The target is a STAS domain-containing protein from a Myxococcales bacterium.

Target sequence: MNELDFKADEFEVAANRDGEELLLRTSGTADARVEPDLAALLDRVHVRVLGDGIRRVIVDLRELEFMNSSCFKGFVTWIVRVRRLPEPEQYHIRFRPSAQHHWQKRSLHAISYFGGELVTIEGT

Starting nanobody binder, numbered sequentially: QVQLQESGGGLVQAGGSLRLSCAASERDFSIKAMGWFRQAPGREREFLAQIRISSGYTYYAESVKDRTTISRDNAKNTVYLEMNNLNADDTGIYFCAASDFPLRMRESDVDYWGQGTQVTVSS

Here is the predicted structure of the unmutated complex.
């Protein structure tokens, strides 16, 4: 899914579709330099998921070493957008956290709160 | 580990109603939806209905939606299935299912299954 891929010097998202699921593998450092690109990517993901009948997006954070507050807000904005859809159009978002990068726990707790029933954090 | 216990099965007269319940052994916040499947003899297990635990939003199989209601009592960790106007084709084993997947479940989406309860419809 080339239009859903993104690569910069220190941050990468690789997208793979498997049936009705879309996997977004993230790696590196998501900071202010990539925040606009991450937001645009999540917008493209949202449009593609709705257009293609994808049921679940898996966000793999196992190789994501850092994420600043603006990039975090990008994920929250995306989740709120899904939550505001009519219920038949909503899709599931599953976050796959790193066992090594413990900073993710606090951010993912907040994401789970905002995502309600539409968000699952693996291992919780 | 969550365990699911169905009750309410048994013999029902044609034209009558089915009322099943499914109690979860403990509250598991990762469970986003619970629902019901059934399996008639010699057939594959089929989806009937499910409910999102938090919002109460429901999904129904087209074939039964006009006579079926799913509901929940979150204080008791329990979901209920009511089906009216039963006929012989409704005979089978009814399974409770639970999942972290809040949308319409397929068998592969189910994280926990109950043991099933037999429902037999007589004429």

All structures and binding outcomes here are computational estimates, and none has been measured.

## Candidate 1

The binder's Ser30 grazes target Thr124, and its Tyr59 grazes target Glu87. What does S30I/Y59L do?

It ranks about the same, so the starting design remains the running best. Ile30 only brushes target Thr120 and Thr124, Leu59 makes no lasting contact, and binder Asp100 loses a backbone hydrogen bond to Thr120. Neither hydrophobic side chain seems buried enough to help.

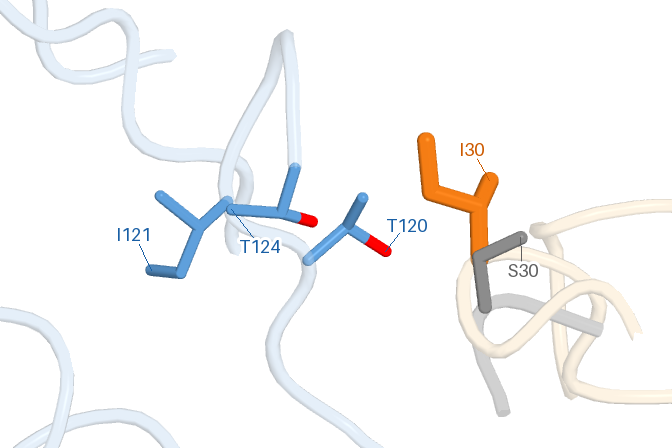
S30I is shown near target Thr120 and Thr124, with the old side chain gray, the new one orange and target residues blue. Here and below, any dashes link polar atoms that lie close in one sampled model; the text follows the consensus of the predictions, so the two can differ.

## Candidate 2

Binder Ser54 rests against target Glu117, and binder Leu103 against target Gln90 and Tyr91. How does S54P/L103F fare?

It ranks better and becomes the running best. Pro54 still meets Glu117, while Phe103 additionally reaches target His92 and Leu118. Binder Tyr59 gains a hydrogen bond to target Glu87, and binder Arg52 loses one to Gln90. The aromatic ring plausibly fills its patch more fully, though either replacement could be responsible.

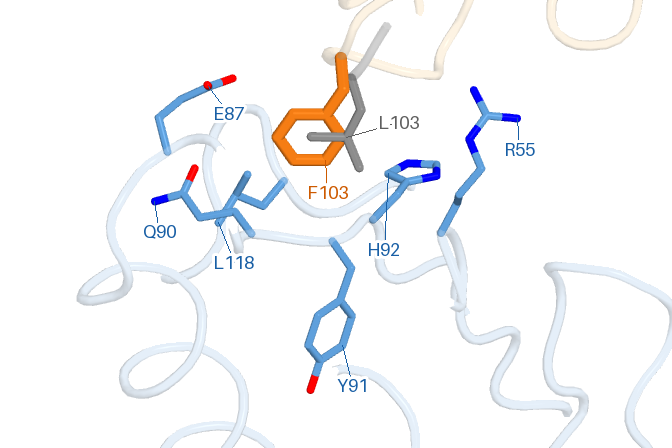
L103F is shown with target Gln90, Tyr91, His92 and Leu118.

## Candidate 3

Binder Asp100 forms salt bridges with target Arg56 and Arg94 and hydrogen bonds with His92 and Thr120. Binder Asp109 pairs with target Arg55. What follows from D100N/D109N?

The candidate is far inferior by the score, and the model cannot place it reliably. Asparagine keeps aspartate's shape without its charge, suggesting that the target's arginines need at least one of these acids.

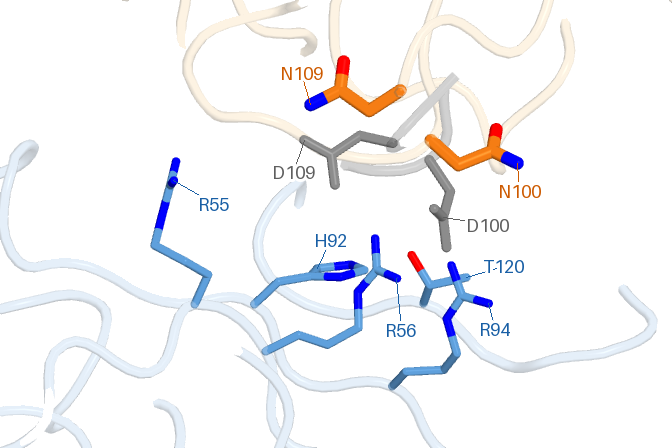
D100N/D109N is shown with target Arg55, Arg56 and Arg94.

## Candidate 4

Binder Gly56 has no stable target contact, while binder Phe101 lies against target Arg55 and His92. Where does G56R/F101Y rank?

It is superior by the score, and both replacements carry forward. Tyr101 keeps the ring's packing and adds a hydrogen bond to Arg55, a plausible source of the gain. The binder's new Arg56 finds no regular partner, but an indirect contribution cannot be excluded.

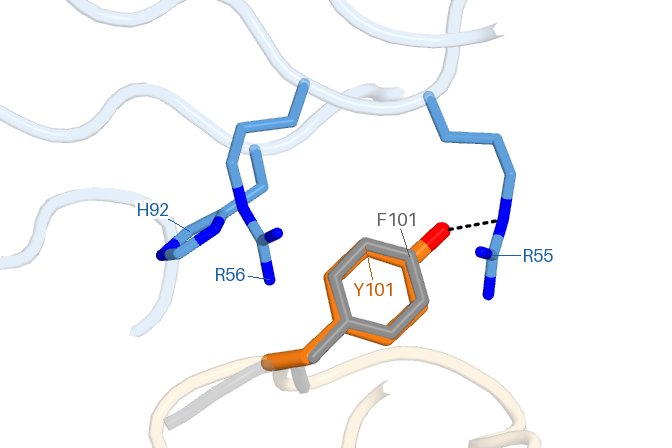
F101Y is shown with target Arg55, Arg56 and His92.

## Candidate 5

Binder Lys32 leans on target Glu117, and binder Tyr59 hydrogen-bonds to target Glu87. What happens with K32E/Y59H?

By the model, binding becomes far less likely, and no dependable arrangement emerges. Glu32 would put a negative charge beside Glu117, so repulsion is a reasonable explanation, perhaps compounded by losing the tyrosine.

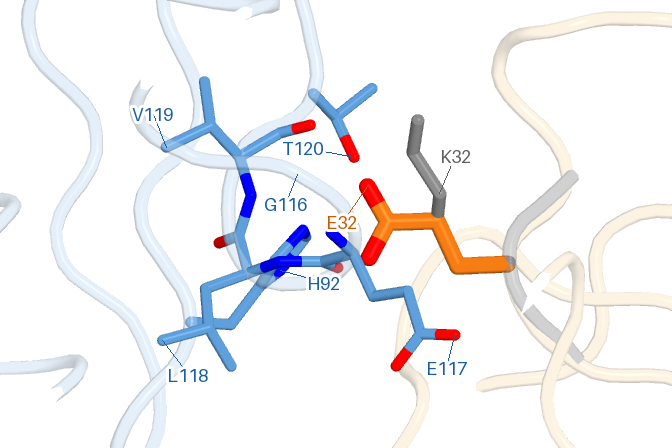
K32E is laid onto the earlier design's pose, near target Glu117 and Val119.

## Candidate 6

Binder Ser30 skims target Thr120 and Thr124, and binder Pro54 sits against target Glu117. Does S30W/P54R change the ranking?

Hardly, and the running best stays. Trp30 packs against Thr120, and Arg54 adds a backbone hydrogen bond to Glu117. However, binder Lys32 loses contact with Glu117, and binder Pro102 with target Leu118, so gains and losses may cancel.

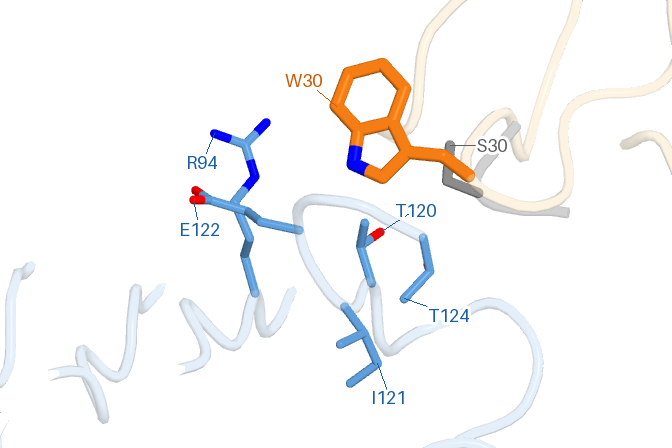
S30W is shown with target Thr120 and Thr124.

## Candidate 7

Binder Ile53 brushes target Glu117, binder Pro54 packs against it, and binder Tyr57 meets target Glu87. How does I53N/P54Y/Y57H compare?

It is more likely to bind, by the model, and takes over as the running best. Tyr54 keeps the packing and adds a backbone hydrogen bond to Glu117, while Asn53 and His57 touch what their predecessors did. Replacing proline frees a backbone NH, which may help, though the three effects cannot be separated.

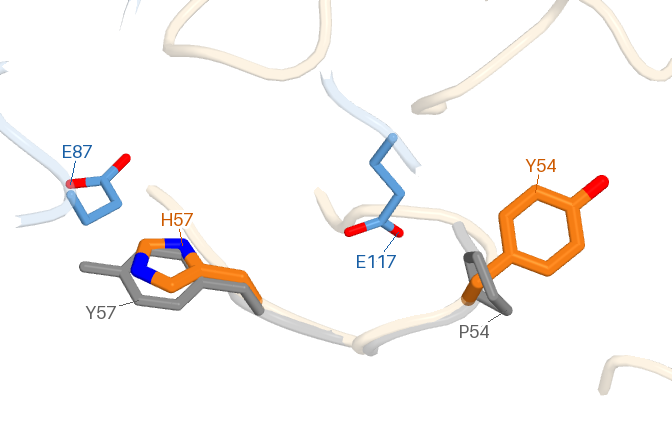
P54Y/Y57H is shown with target Glu87 and Glu117.

## Candidate 8

Binder Ser55 hydrogen-bonds to target Glu117 through backbone and side chain, and binder Tyr101 engages target Arg55 and His92. What does S55V/Y101H bring?

It ranks far worse, with no trustworthy placement on the target. Valine lacks serine's hydroxyl and histidine is shorter than tyrosine, so hydrogen bonding may suffer in both loops.

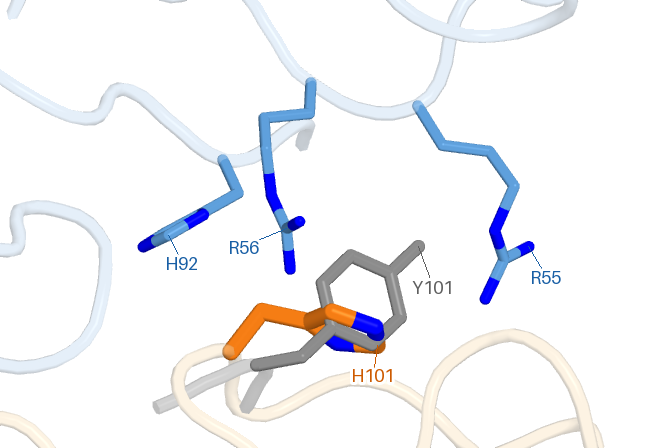
Y101H is shown with target Arg55, Arg56 and His92.

## Candidate 9

Salt bridges join binder Arg52 to target Glu87 and Glu117, binder Arg106 to target Glu20, and binder Asp109 to target Arg55. Arg106 also lies close to the like-charged Arg55. What comes of R52K/R106H/D109W?

The result is far inferior by the score. Lys52 bridges only to Glu117, His106 scarcely reaches the target, and Trp109 lies across target Glu20, Glu21, Arg55 and Arg56. Binder Lys32 and Tyr54 both lose Glu117. The added packing apparently cannot make up for the lost charge pairs and contacts.

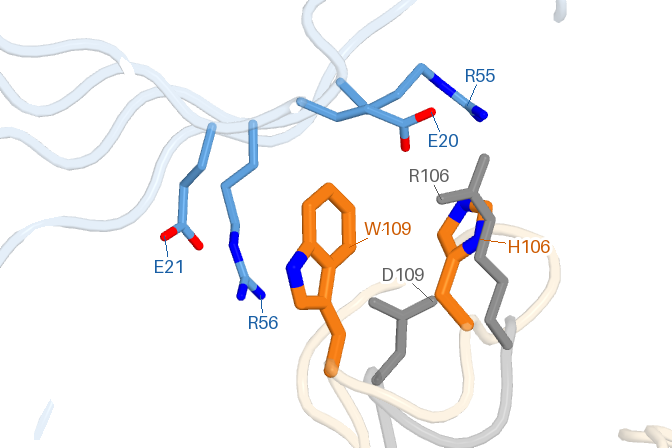
R106H/D109W is shown with target Glu20, Glu21, Arg55 and Arg56.

## Candidate 10

Binder Tyr54 contacts target Glu117, and binder Phe103 nestles among target Gln90, Tyr91, His92 and Leu118. How does Y54N/F103Y do?

It ranks worse. Asn54 preserves the Glu117 contacts, while Tyr103 gains a hydrogen bond to the Tyr91 backbone but loses Leu118. Binder His57 also leaves target Glu87. The hydroxyl may draw the ring away from its hydrophobic contact, although Y54N could share the blame.

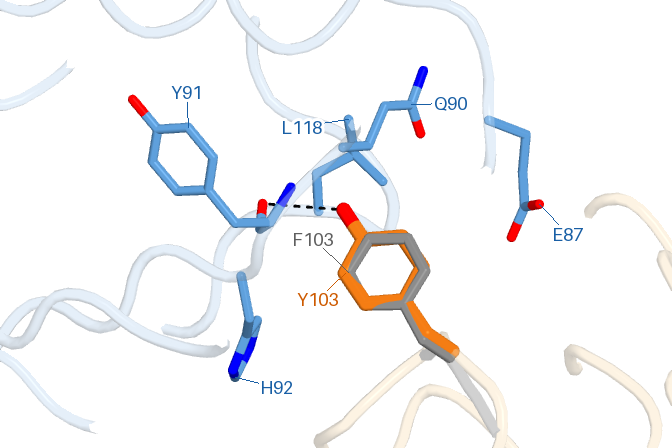
F103Y is shown with target Gln90, Tyr91, His92 and Leu118.

## Candidate 11

Binder Arg52 pairs with target Glu87 and Glu117, while binder Ser55 and Tyr101 hydrogen-bond to target Glu117 and Arg55, respectively. Where does R52Y/S55T/Y101F land?

The model rates it far less likely to bind and settles on no convincing complex. Losing the positive charge between the glutamates is a likely cause, but threonine's extra methyl and phenylalanine's missing hydroxyl may also matter.

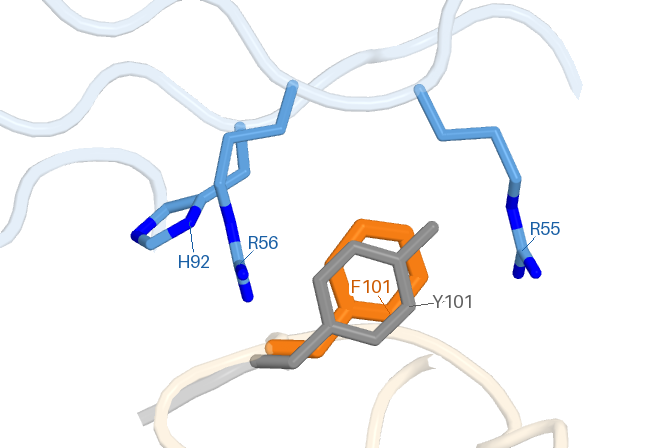
Y101F is shown with target Arg55, Arg56 and His92.

## Candidate 12

Binder Tyr54 lies against target Glu117, and binder Tyr101 against target Arg55 and His92. What is the effect of Y54S/Y101K?

This pair ranks far worse, leaving the binder's position uncertain. Serine occupied position 54 in the starting design, so suspicion falls more on Lys101, which would remove a ring and bring positive charge near the target's arginines.

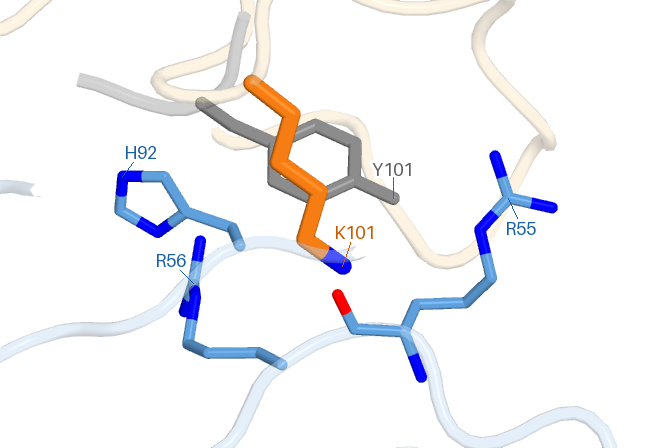
Y101K is shown with target Arg55, Arg56 and His92.

## Candidate 13

Binder Arg52 bridges target Glu87 and Glu117, binder Tyr54 touches Glu117, and binder Arg106 pairs with target Glu20 beside Arg55. How does R52D/Y54W/R106N fare?

By the score it is far inferior, and its contacts cannot be assigned reliably. Asp52 would face two acids and probably repel them. Losing the Glu20 salt bridge or enlarging residue 54 could add to the cost.

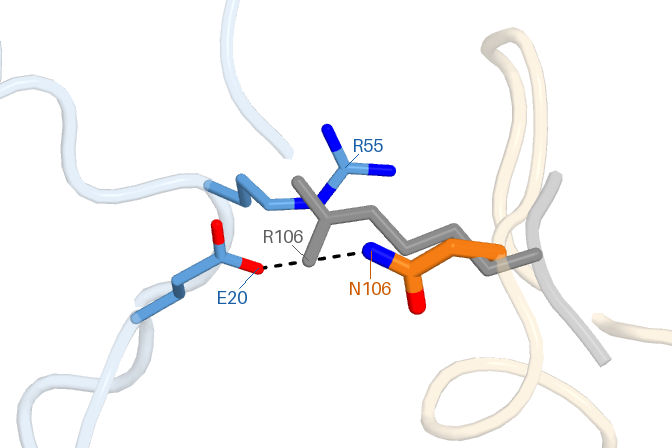
R106N is shown with target Glu20 and Arg55.

## Candidate 14

Binder Phe103 covers target Gln90, Tyr91, His92 and Leu118, and binder Asp109 pairs with target Arg55. What does F103Y/D109N yield?

It ranks far worse and lacks a credible bound structure. F103Y was part of a milder setback in candidate 10, which hints that neutralizing Asp109 is costly, although neither candidate isolates a replacement.

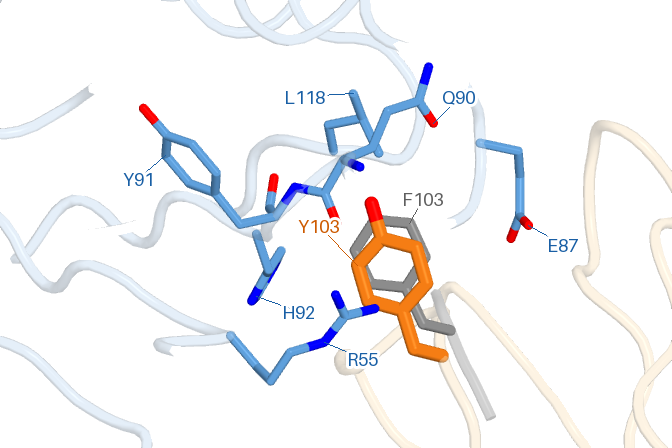
F103Y is shown with target Arg55, Tyr91, His92 and Leu118.

## Candidate 15

Binder Lys32 touches target Glu117 and hydrogen-bonds to the Val119 backbone. Binder Asp100 engages target Arg56, Arg94, His92 and Thr120. What happens with K32L/D100L?

Binding is far less likely, by the model, which finds no reliable fit. A leucine side chain supplies neither charge nor hydrogen bonds, so the target's polar groups probably go unsatisfied.

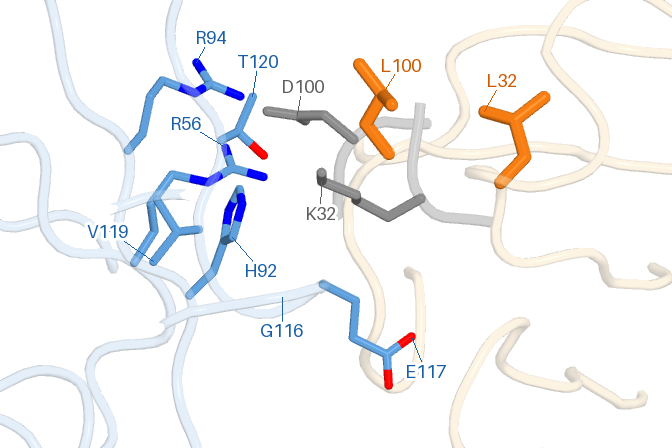
K32L/D100L is shown with target Arg56, Arg94, Glu117 and Thr120.

## Candidate 16

Binder Arg52 holds target Glu87 and Glu117, while binder Tyr101 meets target Arg55 and His92. How does R52P/Y101I compare?

It is far inferior by the score, with the bound geometry unresolved. Proline cannot form the salt bridges and may distort the backbone, while isoleucine lacks both ring and hydroxyl. Either could explain the drop.

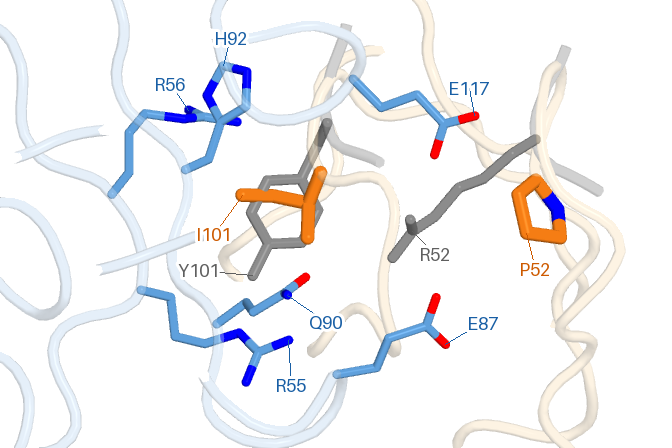
R52P/Y101I is shown with target Arg55, Glu87, His92 and Glu117.

## Candidate 17

Binder Tyr59 and Tyr101 hydrogen-bond to target Glu87 and Arg55, respectively, and binder Asp100 links target Arg56, Arg94, His92 and Thr120. What results from Y59A/D100E/Y101L?

The combination ranks far worse. Ala59 loses Glu87, Glu100 retains only the Arg94 salt bridge, and Leu101 rests on target Arg56 and His92. Binder Tyr54 and Pro102 also lose contacts. Glutamate's extra length seems to disturb the network despite preserving charge, though losing the tyrosines may contribute.

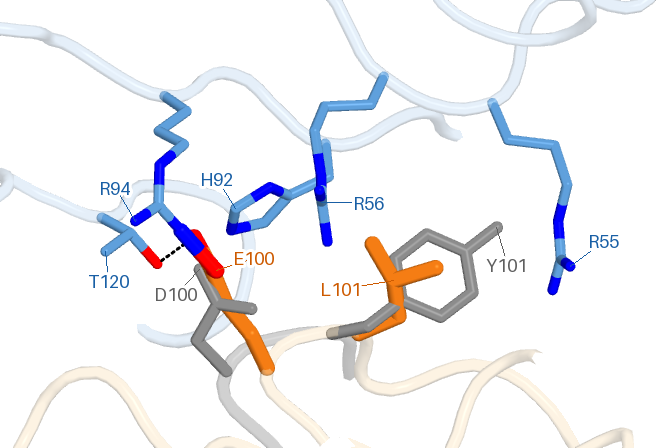
D100E/Y101L is shown with target Arg55, Arg56, His92 and Arg94.

## Candidate 18

Binder Tyr101 hydrogen-bonds to target Arg55, and binder Phe103 sits among target Gln90, Tyr91, His92 and Leu118. Where does Y101F/F103K rank?

It ranks worse. Phe101 keeps its packing but loses the hydrogen bond. Lys103 forms a salt bridge with target Glu87 and hydrogen bonds to the Glu87 and Pro88 backbones, yet retains only Gln90 from the old patch. These polar gains apparently do not repay the combined losses.

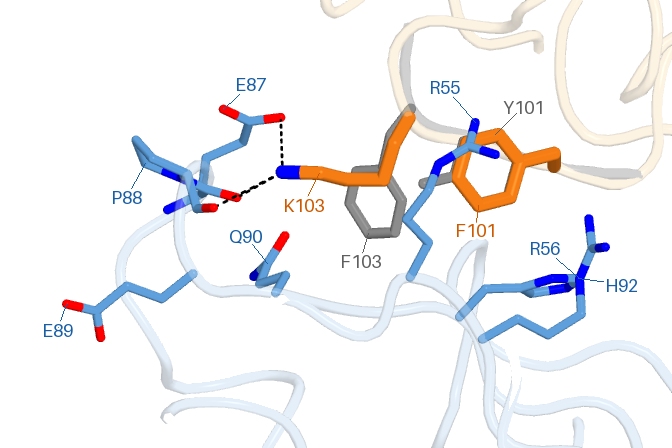
Y101F/F103K is shown with target Arg55, Glu87, Pro88 and Gln90.

## What the target wants

The overall best is candidate 7, which carries I53N/S54Y/G56R/Y57H/F101Y/L103F relative to the starting design and ranks far better than it.

Final sequence: QVQLQESGGGLVQAGGSLRLSCAASERDFSIKAMGWFRQAPGREREFLAQIRNYSRHTYYAESVKDRTTISRDNAKNTVYLEMNNLNADDTGIYFCAASDYPFRMRESDVDYWGQGTQVTVSS

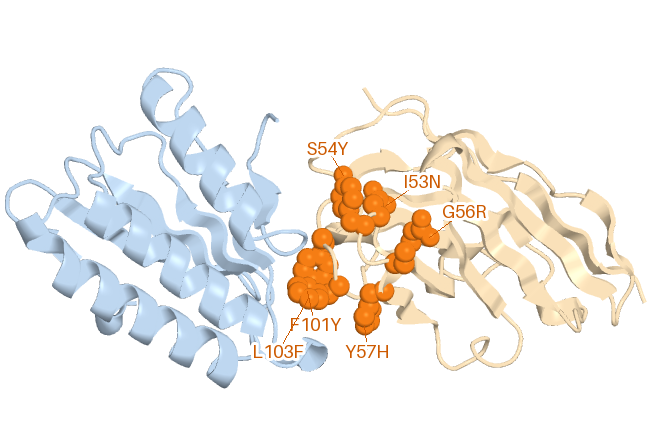
The final complex shows the target in pale blue and the binder in pale orange, with side chains that differ from the start as orange spheres.

The predictions favor a binder that complements two oppositely charged patches. Facing target Glu87 and Glu117, they favor positive Lys32 and Arg52, a small hydroxyl at Ser55, and support from Tyr54, His57 and Tyr59. Facing target Arg55, Arg56 and Arg94, they favor the short acids Asp100 and Asp109, with binder Arg106 reaching target Glu20.

Between these patches, the preferred binder has rings on either side of Pro102: Tyr101 to pack and hydrogen-bond with target Arg55, and Phe103 to cover target Tyr91, His92 and Leu118. Binder positions 30 and 54 appear more tolerant.

The predictions argue against neutralizing or reversing the paired charges, lengthening Asp100, or trading the rings' packing for new polar contacts. Because every candidate combines replacements, each single-position preference remains an inference.